# Fitting a nanobody to a mixed helical surface

How does a binder cover a helical surface where small hydrophobic side chains sit among histidines, serines and acids? Burying the greasy parts is generally favorable, but every polar group taken out of water needs a new partner. That is the problem posed by this site on a DUF4219 domain-containing protein from the 50 kb inversion clade.

Target sequence: MSLPVLDGKNYERWHIQMKALFGYQEVLEVVQHGYQIIDEEGTEAQRAAFRESKKKDCKALCMIHQCVDESNFEEIANVKTAKEAWDTLEKSYAGAEKVKKVKLQTLRREYELLQMKKGESIAEYFTKIGSLSNLMKGCGEAVRDQLVVEKVLRTLTSKFDHVVVAIEESKDLESFKIEELQSSLEAHE

Starting nanobody: EVQLVESGGGLVQAGGSLRLSCAASGFTISNYNMTWYRQAPGKEREWVAAITRKGTILYADSVKGRFTISRDNSKNTVYLQMNSLKPEDTAVYYCNVFNFGSRGSLESYWGQGTQVTVSS

Folding the sequences together gives this model.
Amino acid sequence: MSLPVLDGKNYERWHIQMKALFGYQEVLEVVQHGYQIIDEEGTEAQRAAFRESKKKDCKALCMIHQCVDESNFEEIANVKTAKEAWDTLEKSYAGAEKVKKVKLQTLRREYELLQMKKGESIAEYFTKIGSLSNLMKGCGEAVRDQLVVEKVLRTLTSKFDHVVVAIEESKDLESFKIEELQSSLEAHE
Amino acid sequence: EVQLVESGGGLVQAGGSLRLSCAASGFTISNYNMTWYRQAPGKEREWVAAITRKGTILYADSVKGRFTISRDNSKNTVYLQMNSLKPEDTAVYYCNVFNFGSRGSLESYWGQGTQVTVSS
Repeated sequence: MSLPVLDGKNYERWHIQMKALFGYQEVLEVVQHGYQIIDEEGTEAQRAAFRESKKKDCKALCMIHQCVDESNFEEIANVKTAKEAWDTLEKSYAGAEKVKKVKLQTLRREYELLQMKKGESIAEYFTKIGSLSNLMKGCGEAVRDQLVVEKVLRTLTSKFDHVVVAIEESKDLESFKIEELQSSLEAHE
Repeated sequence: EVQLVESGGGLVQAGGSLRLSCAASGFTISNYNMTWYRQAPGKEREWVAAITRKGTILYADSVKGRFTISRDNSKNTVYLQMNSLKPEDTAVYYCNVFNFGSRGSLESYWGQGTQVTVSS
């Protein structure tokens, strides 16, 4: 098993892999909740438990240091616990996820508003839908082919009404490939 | 082999009527979607009337109320009754048949067309 390395582009996958690694090394709880701090006046059993917890924290912090690139290491170089290092990296990447979510909301609205314009060719319209679908996929939402087919059918100009009705009456609508739909519409253009 | 033959076109005065026929061979018309198209000089081809495989009938706005599509399964023929004809209806009229195979692949055939000319 190769160690994951955080490079600024793979945070989500890195985070999942690191949690599995922390679990295997029995340090996940100190990463998530921190090590226990005890009063110097505790019992010997309490002081032994503290030393073991702190030892796990140091182990987890070393693991984090080994699994980040140079840029990310600089962000946590002065942090002294595994929990602090883990939380710092989590905060650093939360903004990027928020930006993707906001962008996705804008793309969804644009997708829902998209309709074939009068005079637009079938090829031009399919290019627009394809481009928009690809941008949405880059933000984490893959649109299923059946949903794309349904979107096209409800947004064509009236020039294709007879073809749309024929397609919708077909028992095989769910099996329509986007490429075959485009070919069928172009044949009636 | 699939073949579509249109007939019934000709010259008619404005306000008159014509009945177009599309005789099909090589397939059973009740299993297909049938569409009448027309193409006037200098214009794009446009659909005017359709009857789907399931019997749904549609008309373009420009002909609604004046044209009637029907089919006679016993003669394997589709008809277009054109009433109240206008000079704007002047075009070559084409019969098209289509259906979809697996995964939405298109099976489509066209007739050679019949000329309709409406004089003022």

Numbering is sequential along each chain, with no antibody scheme. The structures and every effect on binding are computed from a model of the interface, and none is measured.

At the start, the binder's framework residues T35, Y37 and W47 gather around target H162. Its second binding loop, CDR2, meets target V165 and E169, while F98 and F100 in CDR3 cover target A166. In each trial, a script makes replacements in the working design, the best one so far.

## Trial 1: N33I and G101K

N33I in CDR1 and G101K in CDR3 together have a strongly negative predicted effect. Binder N33 rests against target A166, whereas G101 has no lasting contact. The variant cannot be placed reliably on the target, so either the branched isoleucine or the loss of a flexible glycine could be responsible. The starting design stays.

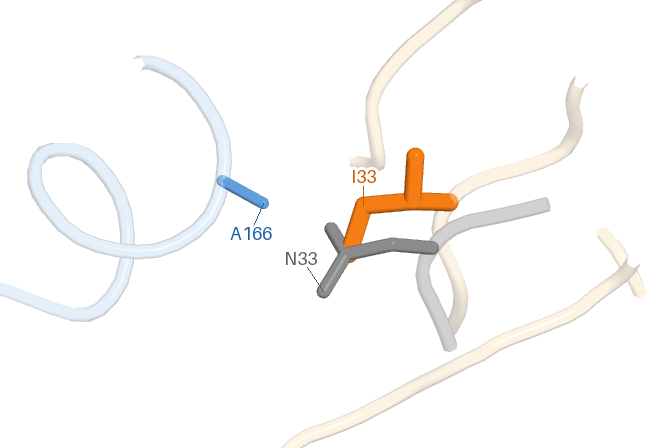
N33I beside target A166, with the old side chain in gray, the new one in orange and the target in blue. Each close-up shows one of several predicted models, with close polar atoms joined by dashes; the description keeps to bonds found in a majority of the models.

## Trial 2: L58W and S105I

The predicted effect of L58W in CDR2 with S105I in CDR3 is strongly negative. Binder L58 lies against target V165, and S105 grazes target E180. Tryptophan may be too bulky for the leucine's place, but without a dependable model of the new complex, the two replacements cannot be told apart. Neither is kept.

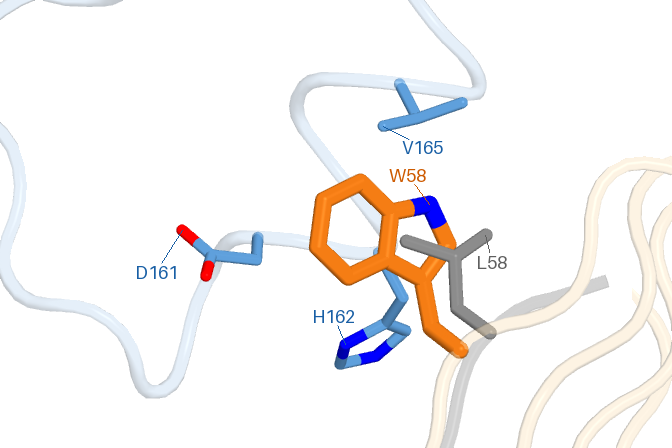
L58W with target D161, H162 and V165.

## Trial 3: T52R and L106Q

Pairing T52R in CDR2 with L106Q in CDR3 gives a strongly negative prediction. Binder T52 hydrogen-bonds to target E169, and L106 leans on target S184. Arginine might seem a natural partner for glutamate, yet no convincing binding arrangement emerges. It may be too long for this spot, although the glutamine could also contribute. Both are dropped.

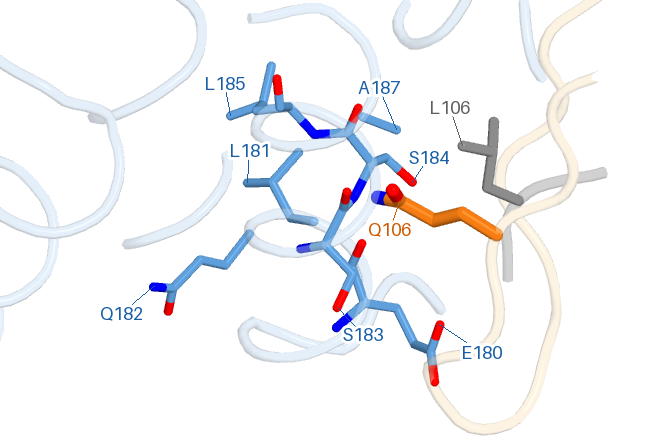
L106Q laid onto the earlier design's pose, near target E180, S184 and A187.

## Trial 4: T56V and G104R

For T56V in CDR2 plus G104R in CDR3, the predicted effect is heavily negative. Binder T56 touches target V165 and hydrogen-bonds to E169, a bond that valine, similar in shape but lacking the hydroxyl, cannot make. Arginine meanwhile adds bulk where G104 skims target S175, F176, E180 and S184. Either could explain why the variant's placement is uncertain, and the working design stands.

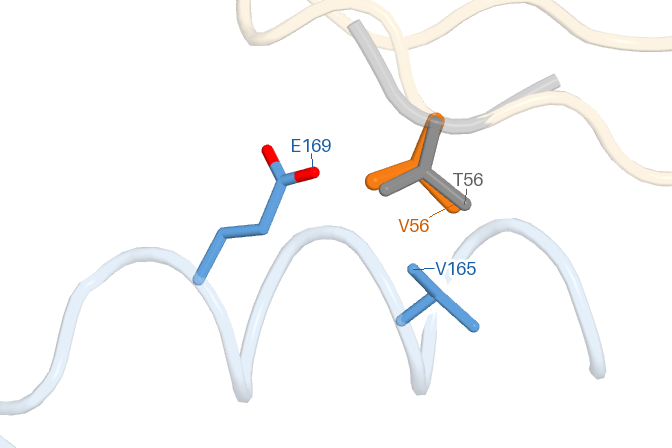
T56V with target V165 and E169.

## Trial 5: T52Q and F100M

T52Q and F100M come out strongly negative in the prediction. Glutamine removes the short hydroxyl side chain that meets target E169, while flexible methionine displaces a ring lying across target A166, I167 and F176. With both patches altered and no trustworthy bound structure, the cause remains open. The pair is discarded.

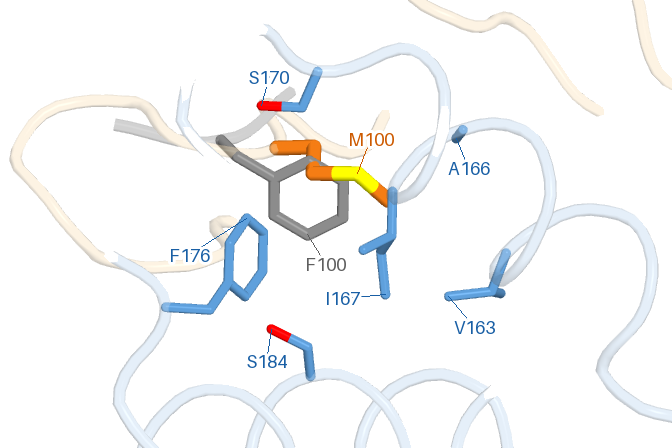
F100M laid onto the earlier design's pose, near target A166, I167 and F176.

## Trial 6: T52S and R53I

The neighboring CDR2 replacements T52S and R53I have a positive predicted effect. Serine keeps the hydrogen bond to target E169 while giving up threonine's packing there. R53 only brushes target E169 and S170, and I53 makes no consistent contact. Nearby, binder L58 gains contact with target H162. The loop may settle more comfortably, though neither replacement can claim the credit alone. Both enter the working design.

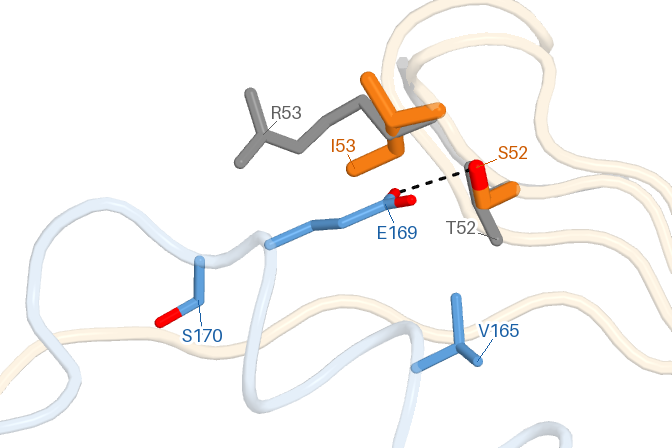
T52S and R53I with target V165, E169 and S170.

## Trial 7: S52E and T56S

With S52E and T56S, the predicted effect is sharply negative. Binder S52 and T56 both hydrogen-bond to target E169. Glutamate would put a like charge beside that acid, and serine at 56 lacks a methyl group that may help cover target V165. These are inferences, since the variant has no reliable placement. S52 and T56 remain.

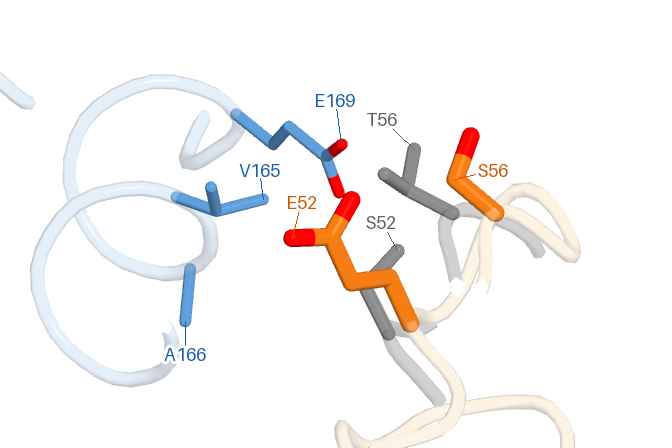
S52E and T56S laid onto the earlier design's pose, with target V165, A166 and E169.

## Trial 8: S52Y

On its own, S52Y has a negative predicted effect. Tyrosine trades the hydrogen bond to target E169 for one to the backbone of H162, and spreads over H162, V165, A166 and E169. Binder W47 and L58 also gain contacts, but N33, T35 and K54 lose their packing against target A166, H162 and E169, respectively. The ring appears to make room at its neighbors' expense, and serine stays.

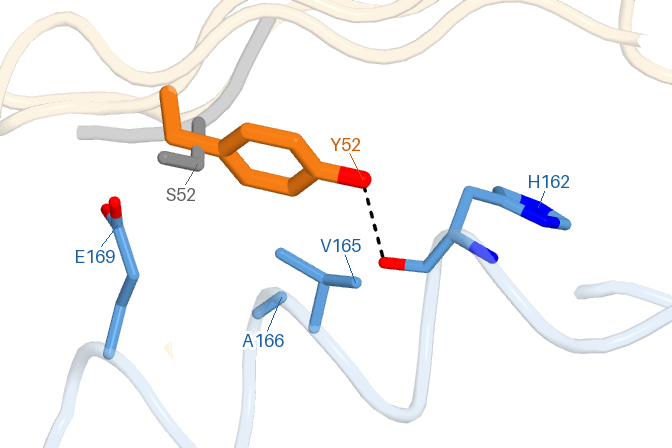
S52Y among target H162, V165, A166 and E169.

## Trial 9: L58G and S102I

A large negative predicted effect follows L58G with the CDR3 replacement S102I. Glycine removes the side chain covering target H162 and V165, whereas binder S102 has no regular partner to lose. Lost hydrophobic cover is a plausible cause, but the variant yields no credible complex to check it against. Neither replacement carries forward.

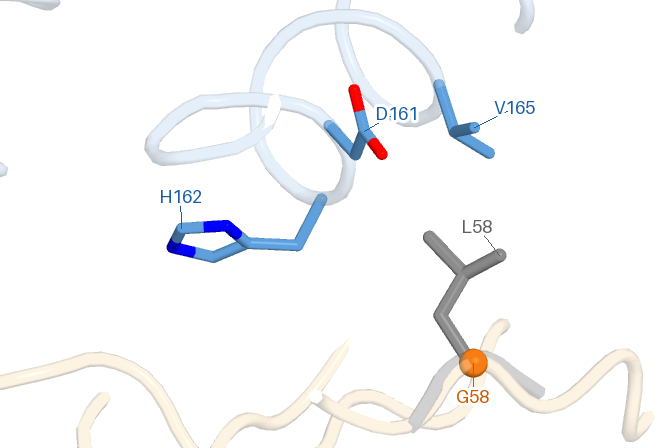
L58G laid onto the earlier design's pose, with target D161, H162 and V165.

## Trial 10: F100L

The prediction for F100L is negative. Phenylalanine spans target A166, I167 and F176, while leucine reaches only I167. Hydrophobic character alone therefore seems insufficient here, and the broad, flat ring probably suits the patch better. The working design keeps F100.

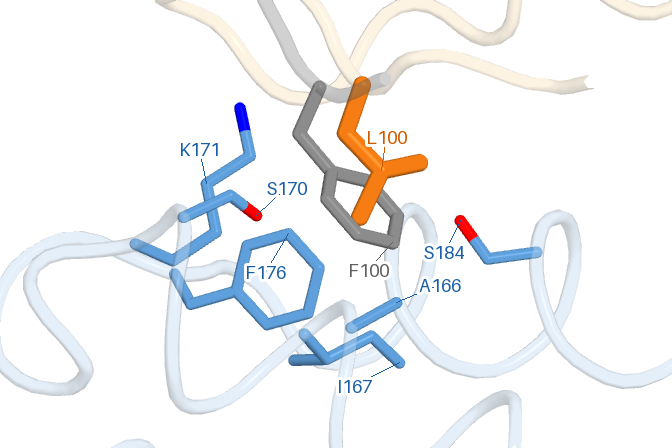
F100L near target A166, I167 and F176.

## Trial 11: S108Q

S108Q, late in CDR3, has a positive predicted effect. Serine makes no sustained contact, but the longer glutamine just reaches target A187 and H188. Its amide may offer a polar partner at the edge of the site, though such light contact explains the gain only in part. Q108 joins the working design.

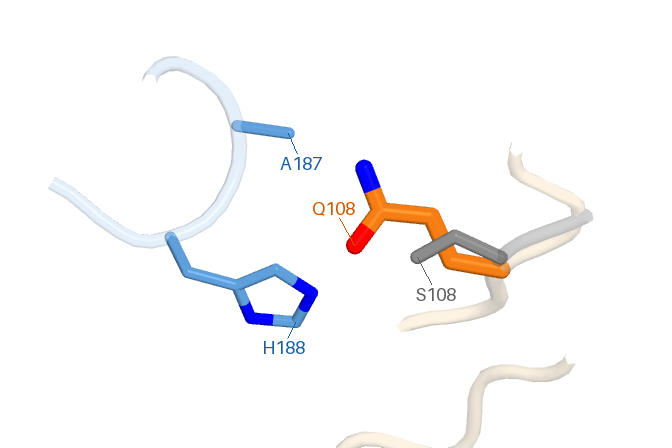
S108Q with target A187 and H188.

## Trial 12: N33S and L58E

Combining N33S with L58E is predicted to be strongly negative. Serine shortens the side chain against target A166, and glutamate puts a charge where leucine covers target H162 and V165. Burying an acid near target D161 could be costly, but the complex is too uncertain to confirm this. Both are set aside.

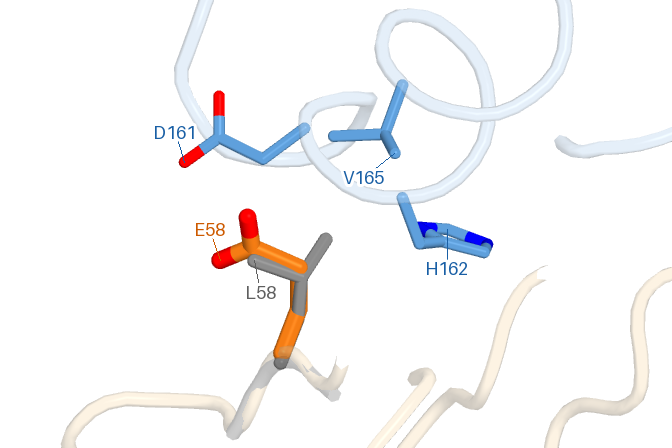
L58E with target D161, H162 and V165.

## Trial 13: S102P

The predicted effect of S102P is essentially neutral. Neither serine nor proline holds a contact with the target. Proline restricts the backbone, so this part of CDR3 seems to tolerate stiffening without profiting from it. S102 is retained.

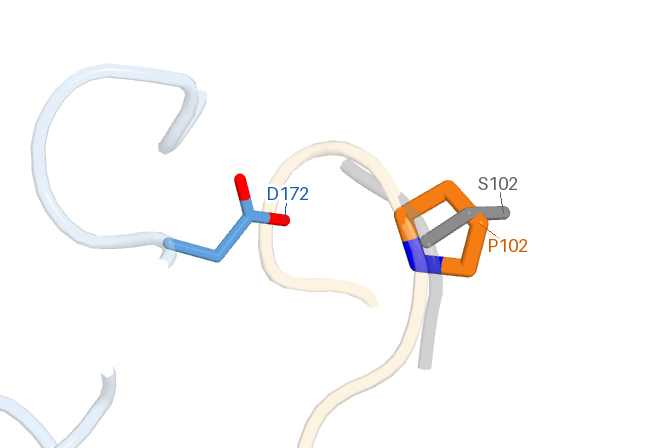
S102P with target D172.

## Trial 14: N33I and G104M

N33I returns, now with G104M, and the predicted effect is strongly negative. Binder N33 sits against target A166, while G104 lightly meets target F176, E180 and S184. No dependable complex results. Methionine could crowd that close approach, but isoleucine, shared with trial 1, is also suspect. The working design is unchanged.

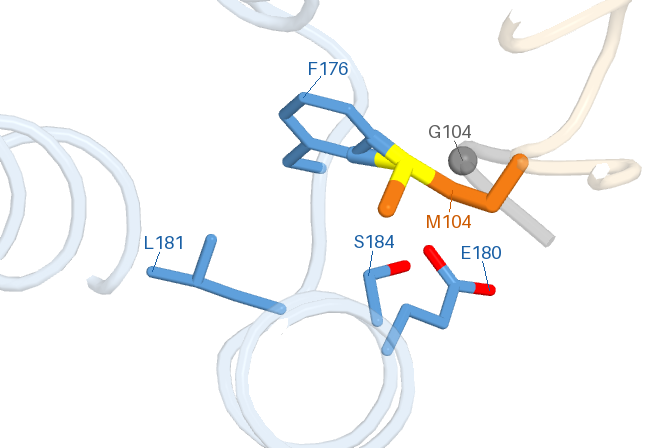
G104M with target F176, E180, L181 and S184.

## Trial 15: R103G and L106E

Together, the CDR3 replacements R103G and L106E give a positive predicted effect. Where leucine simply rests on target S184, glutamate hydrogen-bonds to S184 and H188 and lies against the histidine. A carboxylate plausibly suits these hydrogen bond donors. R103 by now only skims target S175, F176, K177 and E180; glycine still grazes E180 and removes a positive charge near K177.

Elsewhere, binder F100 gains contact with target S170 and K171, and Q108 bonds to the backbone of target A187. In exchange, binder N33 leaves target A166, Y37 loses a hydrogen bond to H188, and E44 loses its salt bridge to K159. The gain belongs to the pair, and both are carried forward.

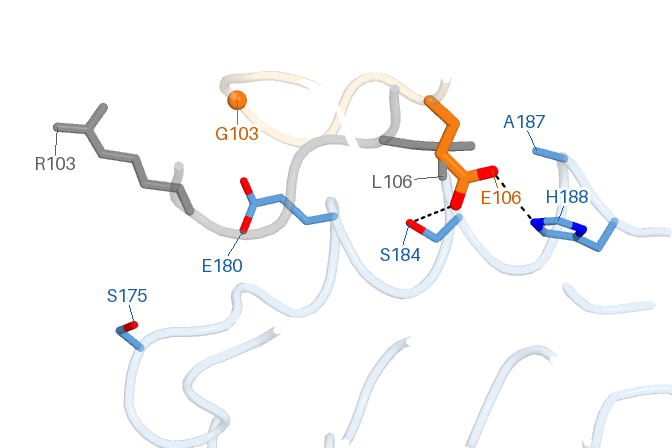
L106E and R103G near target E180, S184, A187 and H188.

## Trial 16: L58I and G103R

L58I with G103R is about neutral in the prediction. Isoleucine preserves leucine's contacts with target H162 and V165 and adds D161. The restored arginine finds no stable partner, where glycine brushes target E180. This hints that L106E matters more in the previous trial, although the present replacements could offset each other. Neither is adopted.

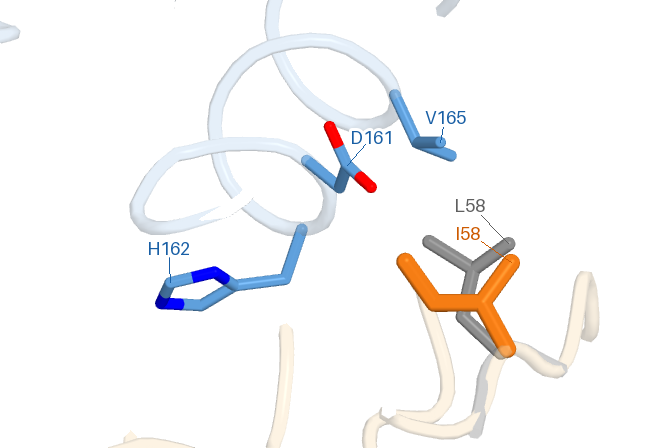
L58I with target D161, H162 and V165.

## Trial 17: S52R

Made alone, S52R has a strongly negative predicted effect. The hydroxyl that bonds to target E169 is gone, and the nanobody can no longer be placed with confidence. Opposite charge apparently cannot make up for excess size at this position. S52 stays.

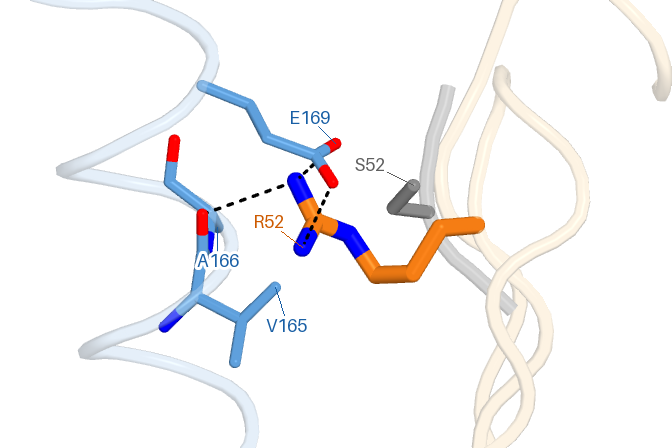
S52R with target V165, A166 and E169.

## The resulting design

The best design overall comes from trial 15 and carries T52S, R53I, R103G, L106E and S108Q. Its predicted binding is far better than that of the starting nanobody, and its interface is modelled with confidence.

Final sequence: EVQLVESGGGLVQAGGSLRLSCAASGFTISNYNMTWYRQAPGKEREWVAAISIKGTILYADSVKGRFTISRDNSKNTVYLQMNSLKPEDTAVYYCNVFNFGSGGSEEQYWGQGTQVTVSS

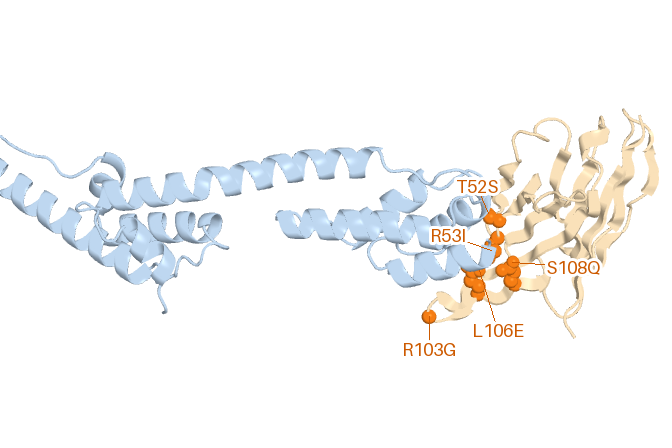
The whole final complex, with the target in pale blue, the binder in pale orange and side chains that differ from the start as orange spheres.

## What this target wants from a binder

The predictions favor a small hydroxyl side chain at binder position 52, bonding to target E169 alongside T56, while K54 bonds to that residue's backbone. Around target H162, the favored design keeps T35, Y37, W47 and A50, all untested here, and a medium aliphatic residue at 58, leucine or isoleucine, that also covers target V165.

In CDR3, they favor an aromatic ring at 100 over target A166 and I167, with the untested F98 bridging A166 and H188. Polar side chains with some reach, glutamate at 106 and glutamine at 108, suit target S184, A187 and H188.

The clearest things to avoid are large side chains at binder position 52, even with a complementary charge, and the loss of the ring at 100. Tryptophan, glycine or glutamate at 58, bulk at 104, and replacements at 33 or 56 also warrant caution, though their poor predictions all come from paired changes.